# Design review: a nanobody against a putative bacterial acyl carrier protein

Target sequence: MANIESTIKHILVDDLFITVPPSEIGLDDGFRDVLGLDSLGFTELRTQCEYLFGITISDEDFVPEHFSSVRTLTQLVSLRQAALTDEAGVQ

Starting nanobody (VHH) sequence: QVQLQESGGGLVQAGGSLRLSCAASGSISTTALVGWYRQAPGKQREFVAISLLSSAIYAGSVKGRFTISRDNAKNTVYLQMNSLEPEDTAVYYCNVNDVDNDYWGQGTQVTVSA

This is the structural model for those sequences.
């Protein structure tokens, strides 16, 4: 089964065209300073995460502290997925 | 390998307050997800509060009454529980997840009497 970490690595390779295979992307490799993402790349990463994980990533979430590496983004996705499981009774 | 130990549980009357502590035996990464879960008898374990960096989310049933916090210097996570209700009665578990590892404490009983 794919997990959040693995899915993010595949977004980086398959949708953002990072030139290393997913298995060579370290959890703590910086998206900007190691993997070379620019502002368009970050916007696409946000969009793909929202789509594939079924979550909303707000402007408050879309900050360097959360979008620095696979580790930090995995944690944000986990947090926002947990928030969804609690909202089932309020619409 | 990190071990988590909860404390601060006990018996309290409805309307009362408790503060749970979760002491880690080693350093907790500042980017780790830290959280509290609870399990009442005969029910599945459920989410109570989770914190990531400066953000925190709460189960709807505890929002406004409970506050999660952490003290990185002490490797300790807290849950301040105010305005307790009998429905809050459960074993409360501390959780720390740093992607590589998913650590759980053994739990502390909270019992809220009417």

The target is a putative acyl carrier protein from bacteria, or possibly one domain of it. All structures and binding effects here are computed rather than measured, and may be mistaken. Residues are numbered sequentially along each chain, not by an antibody scheme.

The site is mostly helical, running from target Arg71 to Asp86, with Glu65, His66 and the loop residue Leu27 alongside. The binder's Leu33 (CDR1) and Ile50, Leu52 and Ile57 (CDR2) gather around target Leu79. In CDR3, Val99 rests against target Leu27, Arg71, Thr74 and Gln75, while Asp100 forms a salt bridge with that arginine.

Every mutation is in the binder. Each variant is made from, and compared with, the best design so far, called the reference.

## T31D

With T31D, the modelled interface deteriorates sharply. Thr31 in CDR1 only grazes target Arg71, Thr72 and Gln75. An aspartate might seem to suit the nearby arginine, but the variant has no reliable placement on the target, and such light contacts do not explain the loss. The starting design remains the reference.

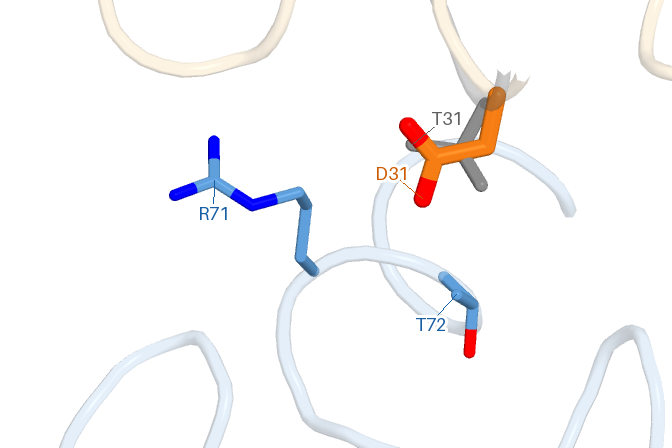
T31D overlaid on the reference pose near target Arg71 and Thr72, with the old side chain gray, the new one orange and target residues blue. Each close-up shows one of several predicted models, with close polar atoms joined by dashes; some don't hold up in repeat predictions, and the text doesn't count them.

## I57L + N97Q + V99Y

Combining I57L + N97Q + V99Y makes the modelled interface much worse. In the reference, CDR2's Ile57 lies against target Leu79, Ala82 and Ala83, and CDR3's Asn97 has a backbone hydrogen bond to target Gln75. No dependable pose emerges for the variant. Tyrosine may be too bulky for Val99's place between target Leu27 and the helix, though its effect is not isolated.

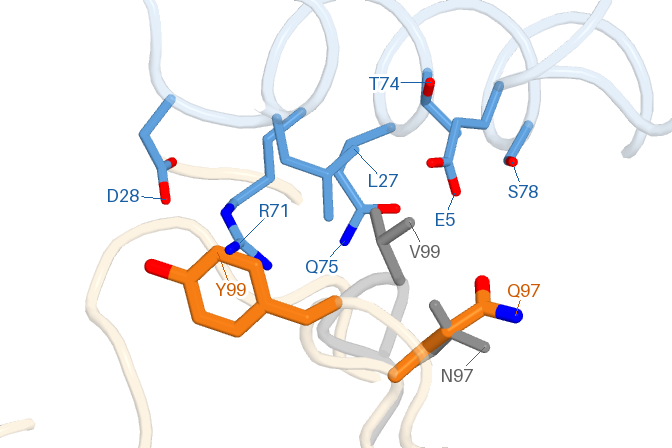
V99Y and N97Q on the reference pose, with target Leu27, Arg71, Thr74 and Gln75.

## T31I + S55N + Y58F

T31I + S55N + Y58F brings a large deterioration in the model. All three positions are peripheral: binder Thr31 is near target Thr72, Ser55 near target Leu79 and Arg80, and Tyr58 near target Asp86. The variant cannot be placed with confidence, and these glancing contacts offer no clear cause.

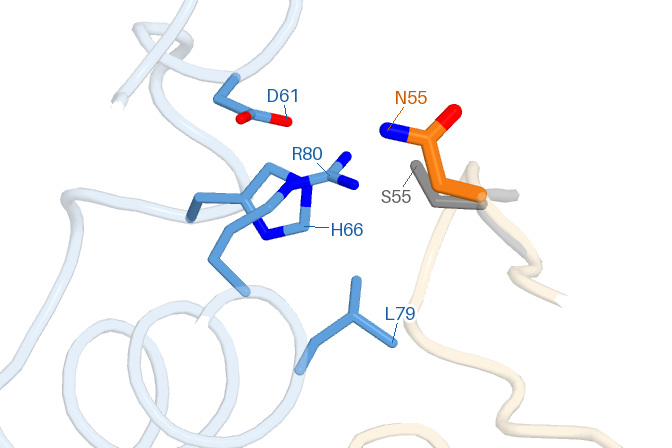
S55N on the reference pose, with target Asp61, His66, Leu79 and Arg80.

## A32G

After A32G, the modelled interface deteriorates greatly. Ala32 in CDR1 just brushes target Gln75, yet removing its methyl group leaves the binding pose uncertain. Glycine allows more backbone freedom, so a looser loop is a possible reason.

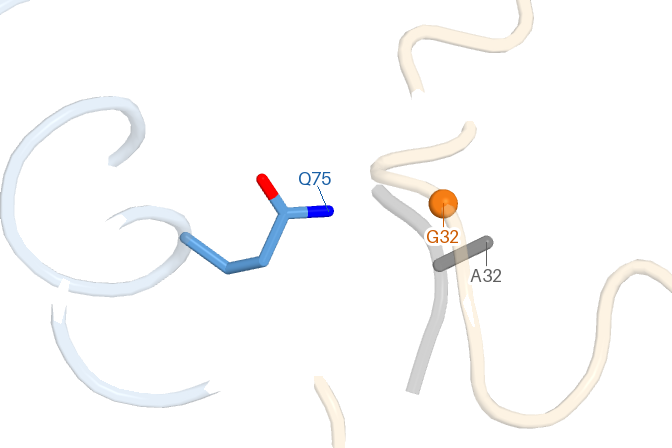
A32G on the reference pose, beside target Gln75.

## S55R

S55R causes a steep deterioration of the modelled interface. Ser55 in CDR2 sits at the edge of contact with target Leu79 and Arg80, and the arginine variant finds no convincing pose. A long, positive side chain may be a poor match for a leucine and another arginine.

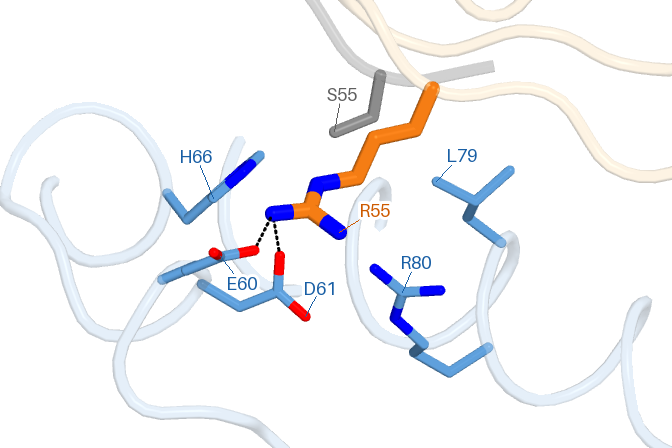
S55R with target Glu60, Asp61, His66, Leu79 and Arg80.

## L33K + Y58L + D98E

Under L33K + Y58L + D98E, the modelled interface deteriorates severely. Binder Leu33 contacts target Gln75 and Leu79, Asp98 has a backbone hydrogen bond to target Arg71, and Tyr58 hardly reaches the target. The variant's placement is unresolved. Lysine's charge in the nonpolar cluster is a plausible problem, but either companion mutation could contribute.

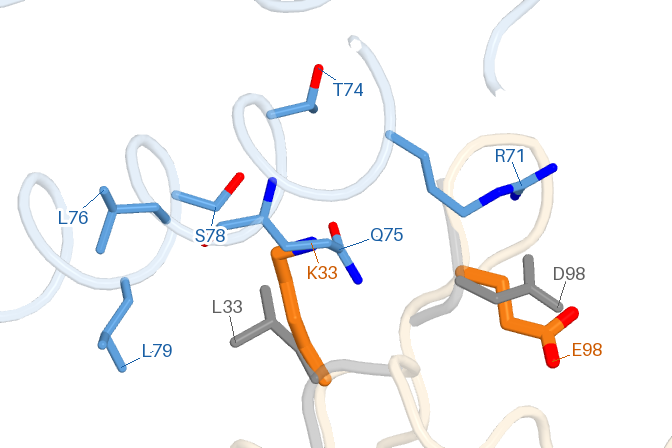
L33K and D98E on the reference pose, with target Arg71, Gln75 and Leu79.

## T31R + L52R + S55T

T31R + L52R + S55T leaves the modelled interface far poorer. Binder Thr31 and Ser55 are marginal, whereas Leu52 nestles among target His66, Gln75, Leu76 and Leu79. Burying arginine there is probably costly, and another at position 31 could repel target Arg71. With no trustworthy pose, neither idea can be checked.

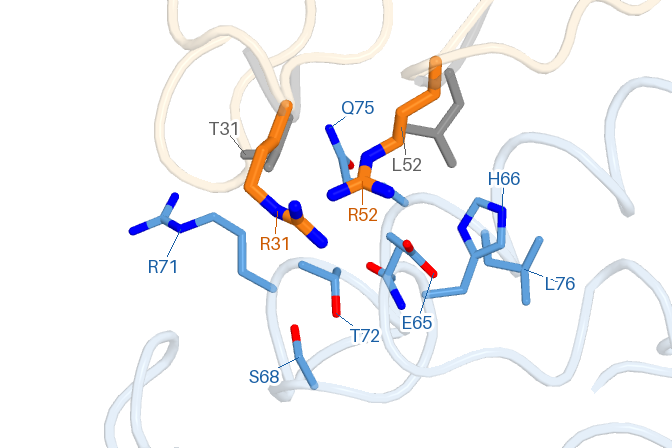
L52R and T31R on the reference pose, with target His66, Arg71, Gln75 and Leu76.

## L52T + V99G + D100V

For L52T + V99G + D100V, the model shows a major deterioration. The mutations shorten Leu52, remove the Val99 side chain and eliminate the charge through which Asp100 pairs with target Arg71. Weakening CDR2 and CDR3 together may be why no clear pose is found. The reference is still the starting design.

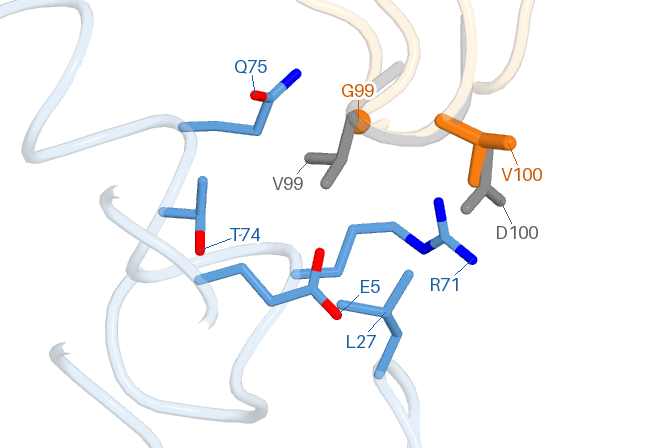
V99G and D100V on the reference pose, with target Leu27, Arg71, Thr74 and Gln75.

## L52F + I57V + D100E

With L52F + I57V + D100E, the modelled interface improves greatly. Binder Phe52 keeps the leucine's contacts with target His66, Gln75, Leu76 and Leu79 and extends to Thr72. Glu100 preserves the salt bridge to target Arg71 and also reaches target Leu27. The smaller Val57 holds target Leu79 and Ala83 but gives up Ala82, and framework Phe47 loses touch with target Asp86.

The ring probably fills its space better, and the longer acid may span its gap more comfortably, but no single mutation can take the credit. All three carry forward in the new reference.

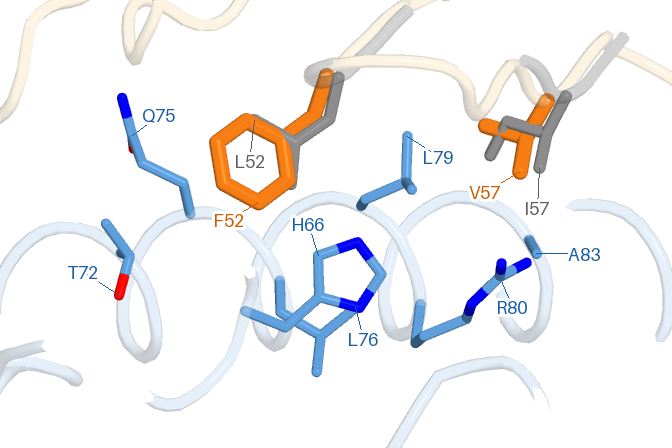
L52F and I57V with target His66, Thr72, Gln75, Leu76, Leu79 and Ala83.

## F52A

F52A makes the modelled interface deteriorate. Of the ring's target partners, alanine retains only Gln75, and binder Thr31 loses the backbone hydrogen bond it has to that residue in the reference. Binder Leu53 gains contact with target His66 and Ser54 forms hydrogen bonds to target Glu65, apparently too little to replace the ring's packing. Phe52 stays.

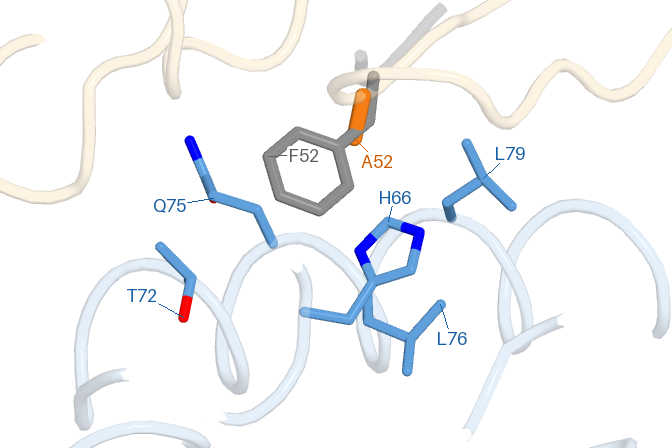
F52A with target His66, Thr72, Gln75, Leu76 and Leu79.

## D98Q

D98Q leaves the modelled interface essentially unchanged. This CDR3 position keeps its backbone hydrogen bond to target Arg71, and binder Phe47 regains target Asp86. A bond through the backbone need not depend on side-chain charge, which may explain the tolerance. The reference keeps Asp98.

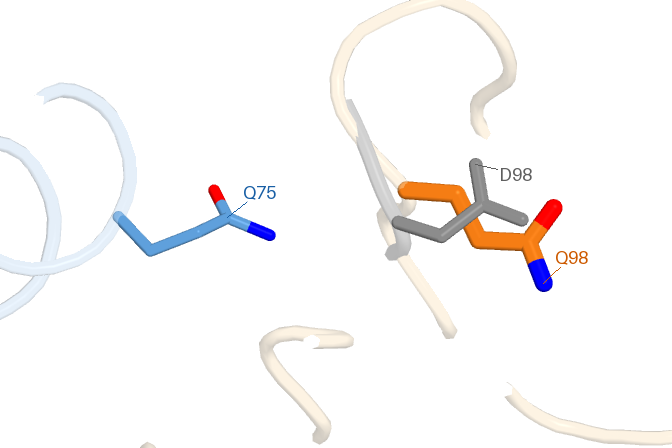
D98Q beside target Gln75.

## S55L

S55L improves the modelled interface. Where serine only skims target His66, Leu79 and Arg80, leucine settles against His66 and Leu79, and binder Phe47 again meets target Asp86. A medium-sized nonpolar side chain seems to extend the CDR2 cluster without the charge that arginine brought here. Leu55 joins the reference.

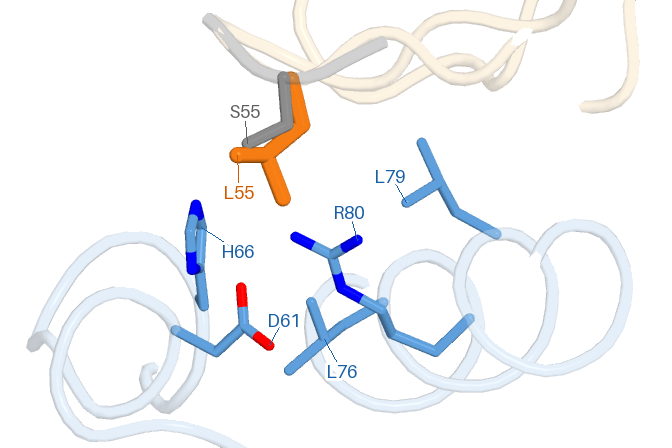
S55L with target Asp61, His66, Leu76, Leu79 and Arg80.

## E100W

On introducing E100W, the modelled interface deteriorates markedly. Tryptophan in CDR3 still lies against target Leu27, but the salt bridge to target Arg71 is gone. This suggests that the charge pair matters more here than added nonpolar surface, and Glu100 is retained.

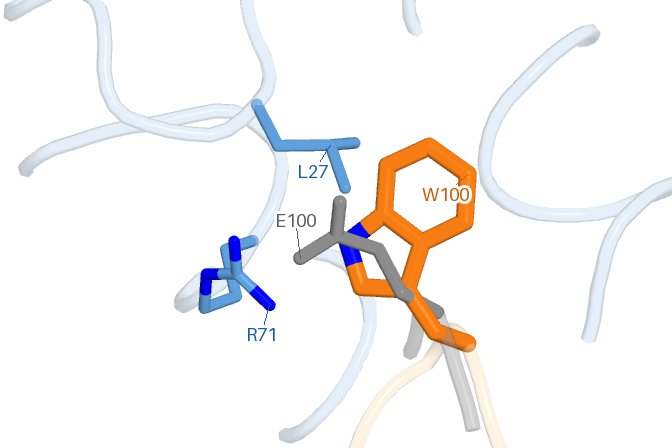
E100W with target Leu27 and Arg71.

## L53D

L53D produces a large deterioration in the modelled interface. Leu53 in CDR2 leans on target Glu65, and the aspartate variant has no reliable pose. The mutation trades nonpolar contact for a negative charge beside another, so repulsion is a likely contributor.

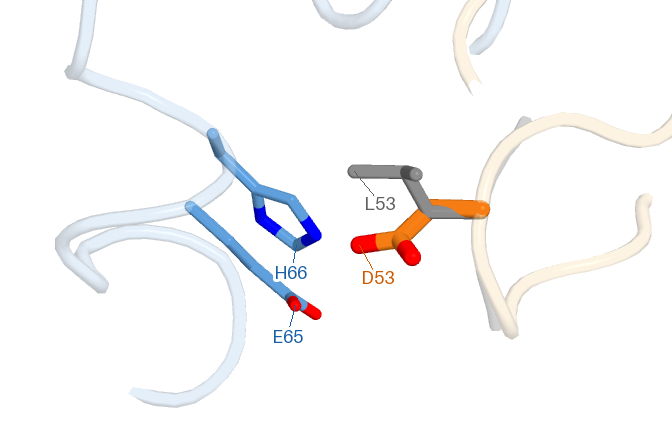
L53D on the reference pose, with target Glu65 and His66.

## S54W + L55V + N97S

When S54W + L55V + N97S are made together, the modelled interface deteriorates heavily. In the reference, binder Ser54 scarcely meets target Glu65, Leu55 covers target His66 and Leu79, and Asn97 has its backbone hydrogen bond to target Gln75. Tryptophan could crowd CDR2 and valine could fall short of the leucine's partners, but the pose is too uncertain to tell.

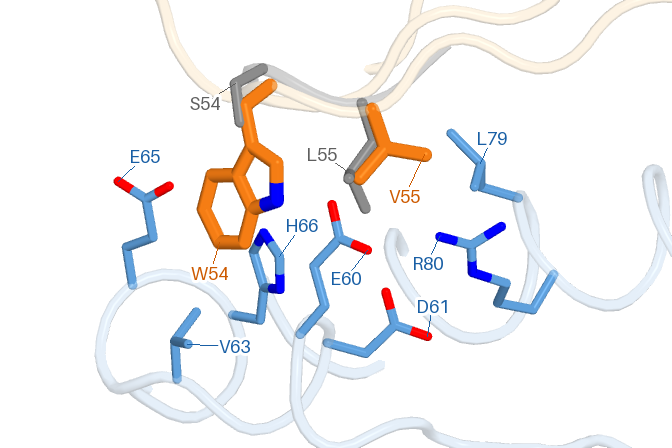
L55V and S54W on the reference pose, with target Glu65, His66 and Leu79.

## T31D on the updated reference

This time T31D leaves the modelled interface about the same. Binder Asp31 keeps the backbone hydrogen bond to target Gln75 while dropping the threonine's contact with target Thr72. The same mutation is very damaging in the starting design, so the changes adopted since may make CDR1 more forgiving. Thr31 remains in the reference.

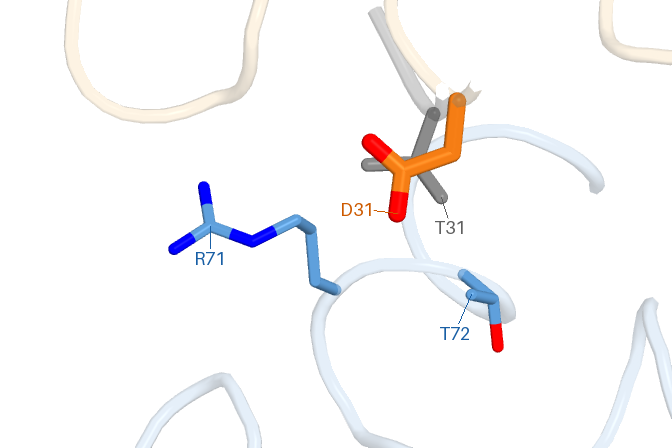
T31D with target Arg71 and Thr72.

## F52Y + V57I + V99G

F52Y + V57I + V99G sets the modelled interface back a long way. Binder Tyr52 gains a hydrogen bond to the backbone of target Thr72 and touches Leu79, but loses His66. Ile57 meets the same target residues as valine, while Gly99 gives up nearly all the packing against target Leu27, Arg71, Thr74 and Gln75. That emptied space is a likely cause, although the tyrosine may share the blame.

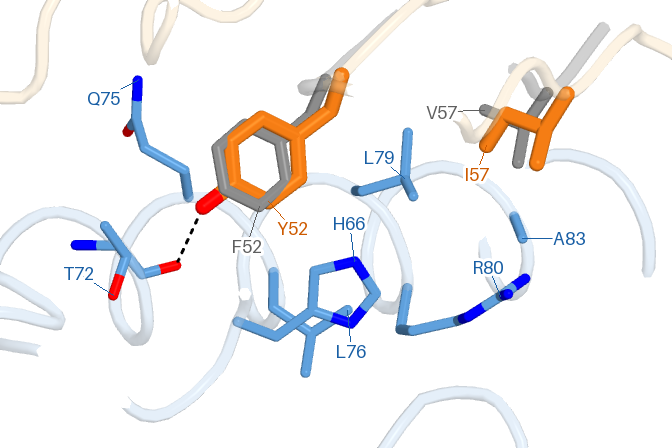
F52Y and V57I with target His66, Thr72, Leu79 and Ala83.

## L55F

With L55F, the modelled interface deteriorates substantially. The ring keeps target His66 but leaves Leu79, lying instead against the target's acidic Glu60 and Asp61. Size and shape therefore appear to matter at this CDR2 position as well as nonpolar character. Leu55 stays.

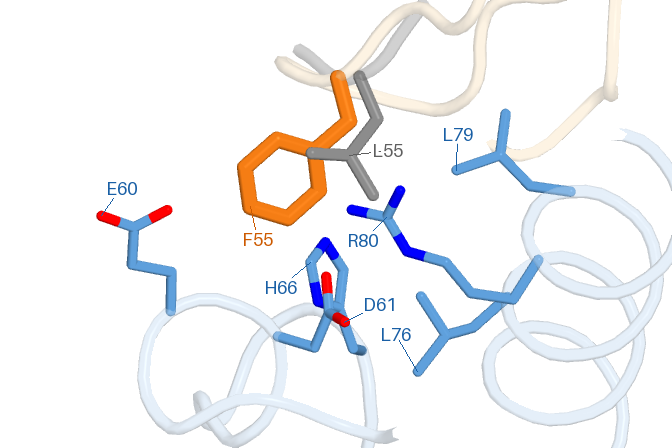
L55F with target Glu60, Asp61, His66 and Leu79.

## F52L + L55V + E100Y

F52L + L55V + E100Y results in a severe deterioration of the modelled interface. Binder positions 52 and 55 both shrink beside target His66, and position 100 loses the charge that pairs with target Arg71. No credible pose remains. The result fits the single mutations at these sites, though the share of each is unknown.

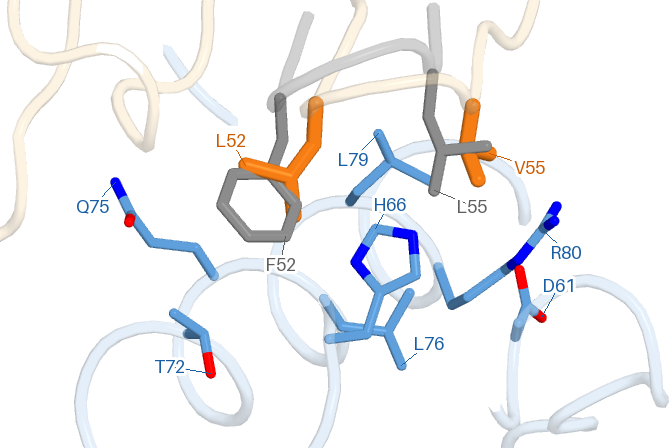
F52L and L55V on the reference pose, with target His66, Thr72, Leu76 and Leu79.

## L52F + S55L + I57V + D100E

The best design overall carries L52F + S55L + I57V + D100E. Its modelled interface is far better than the starting one and is predicted with confidence.

Final sequence: QVQLQESGGGLVQAGGSLRLSCAASGSISTTALVGWYRQAPGKQREFVAISFLSLAVYAGSVKGRFTISRDNAKNTVYLQMNSLEPEDTAVYYCNVNDVENDYWGQGTQVTVSA

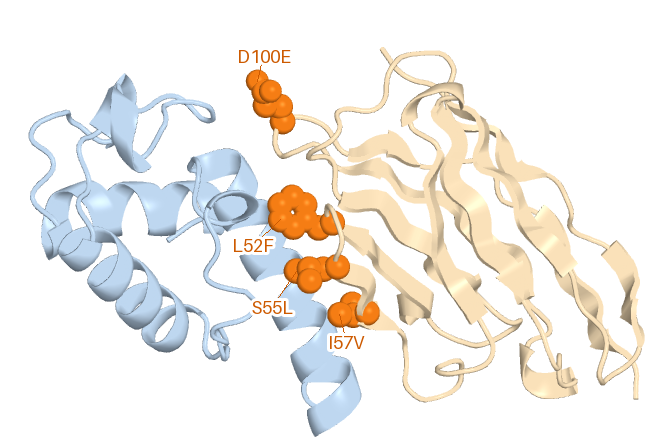
The whole final complex, with the target pale blue, the binder pale orange and the mutated side chains as orange spheres.

The predictions favor a closely fitted nonpolar patch over target His66, Leu76 and Leu79. On the binder, that means phenylalanine at 52 and leucine at 55, supported by Leu33, Ile50 and Val57, with Leu53 against target Glu65. In CDR3, they favor keeping valine at 99 beside target Leu27 and an acid at 100 to pair with target Arg71.

Backbone hydrogen bonds complete the interface, from binder positions 31 and 97 to target Gln75, from 98 to target Arg71 and from 60 to target Asp86. Position 98 tolerates glutamine, while 31 accepts aspartate only in the improved design.

The predictions argue against cutting Phe52 back to alanine, placing arginine or phenylalanine at 55, putting an acid at 53, replacing the acid at 100 with an aromatic residue, and introducing glycine at 32. Positive charges at 33 or 52, and glycine or tyrosine at 99, also look unfavorable, though that evidence comes only from combined mutations.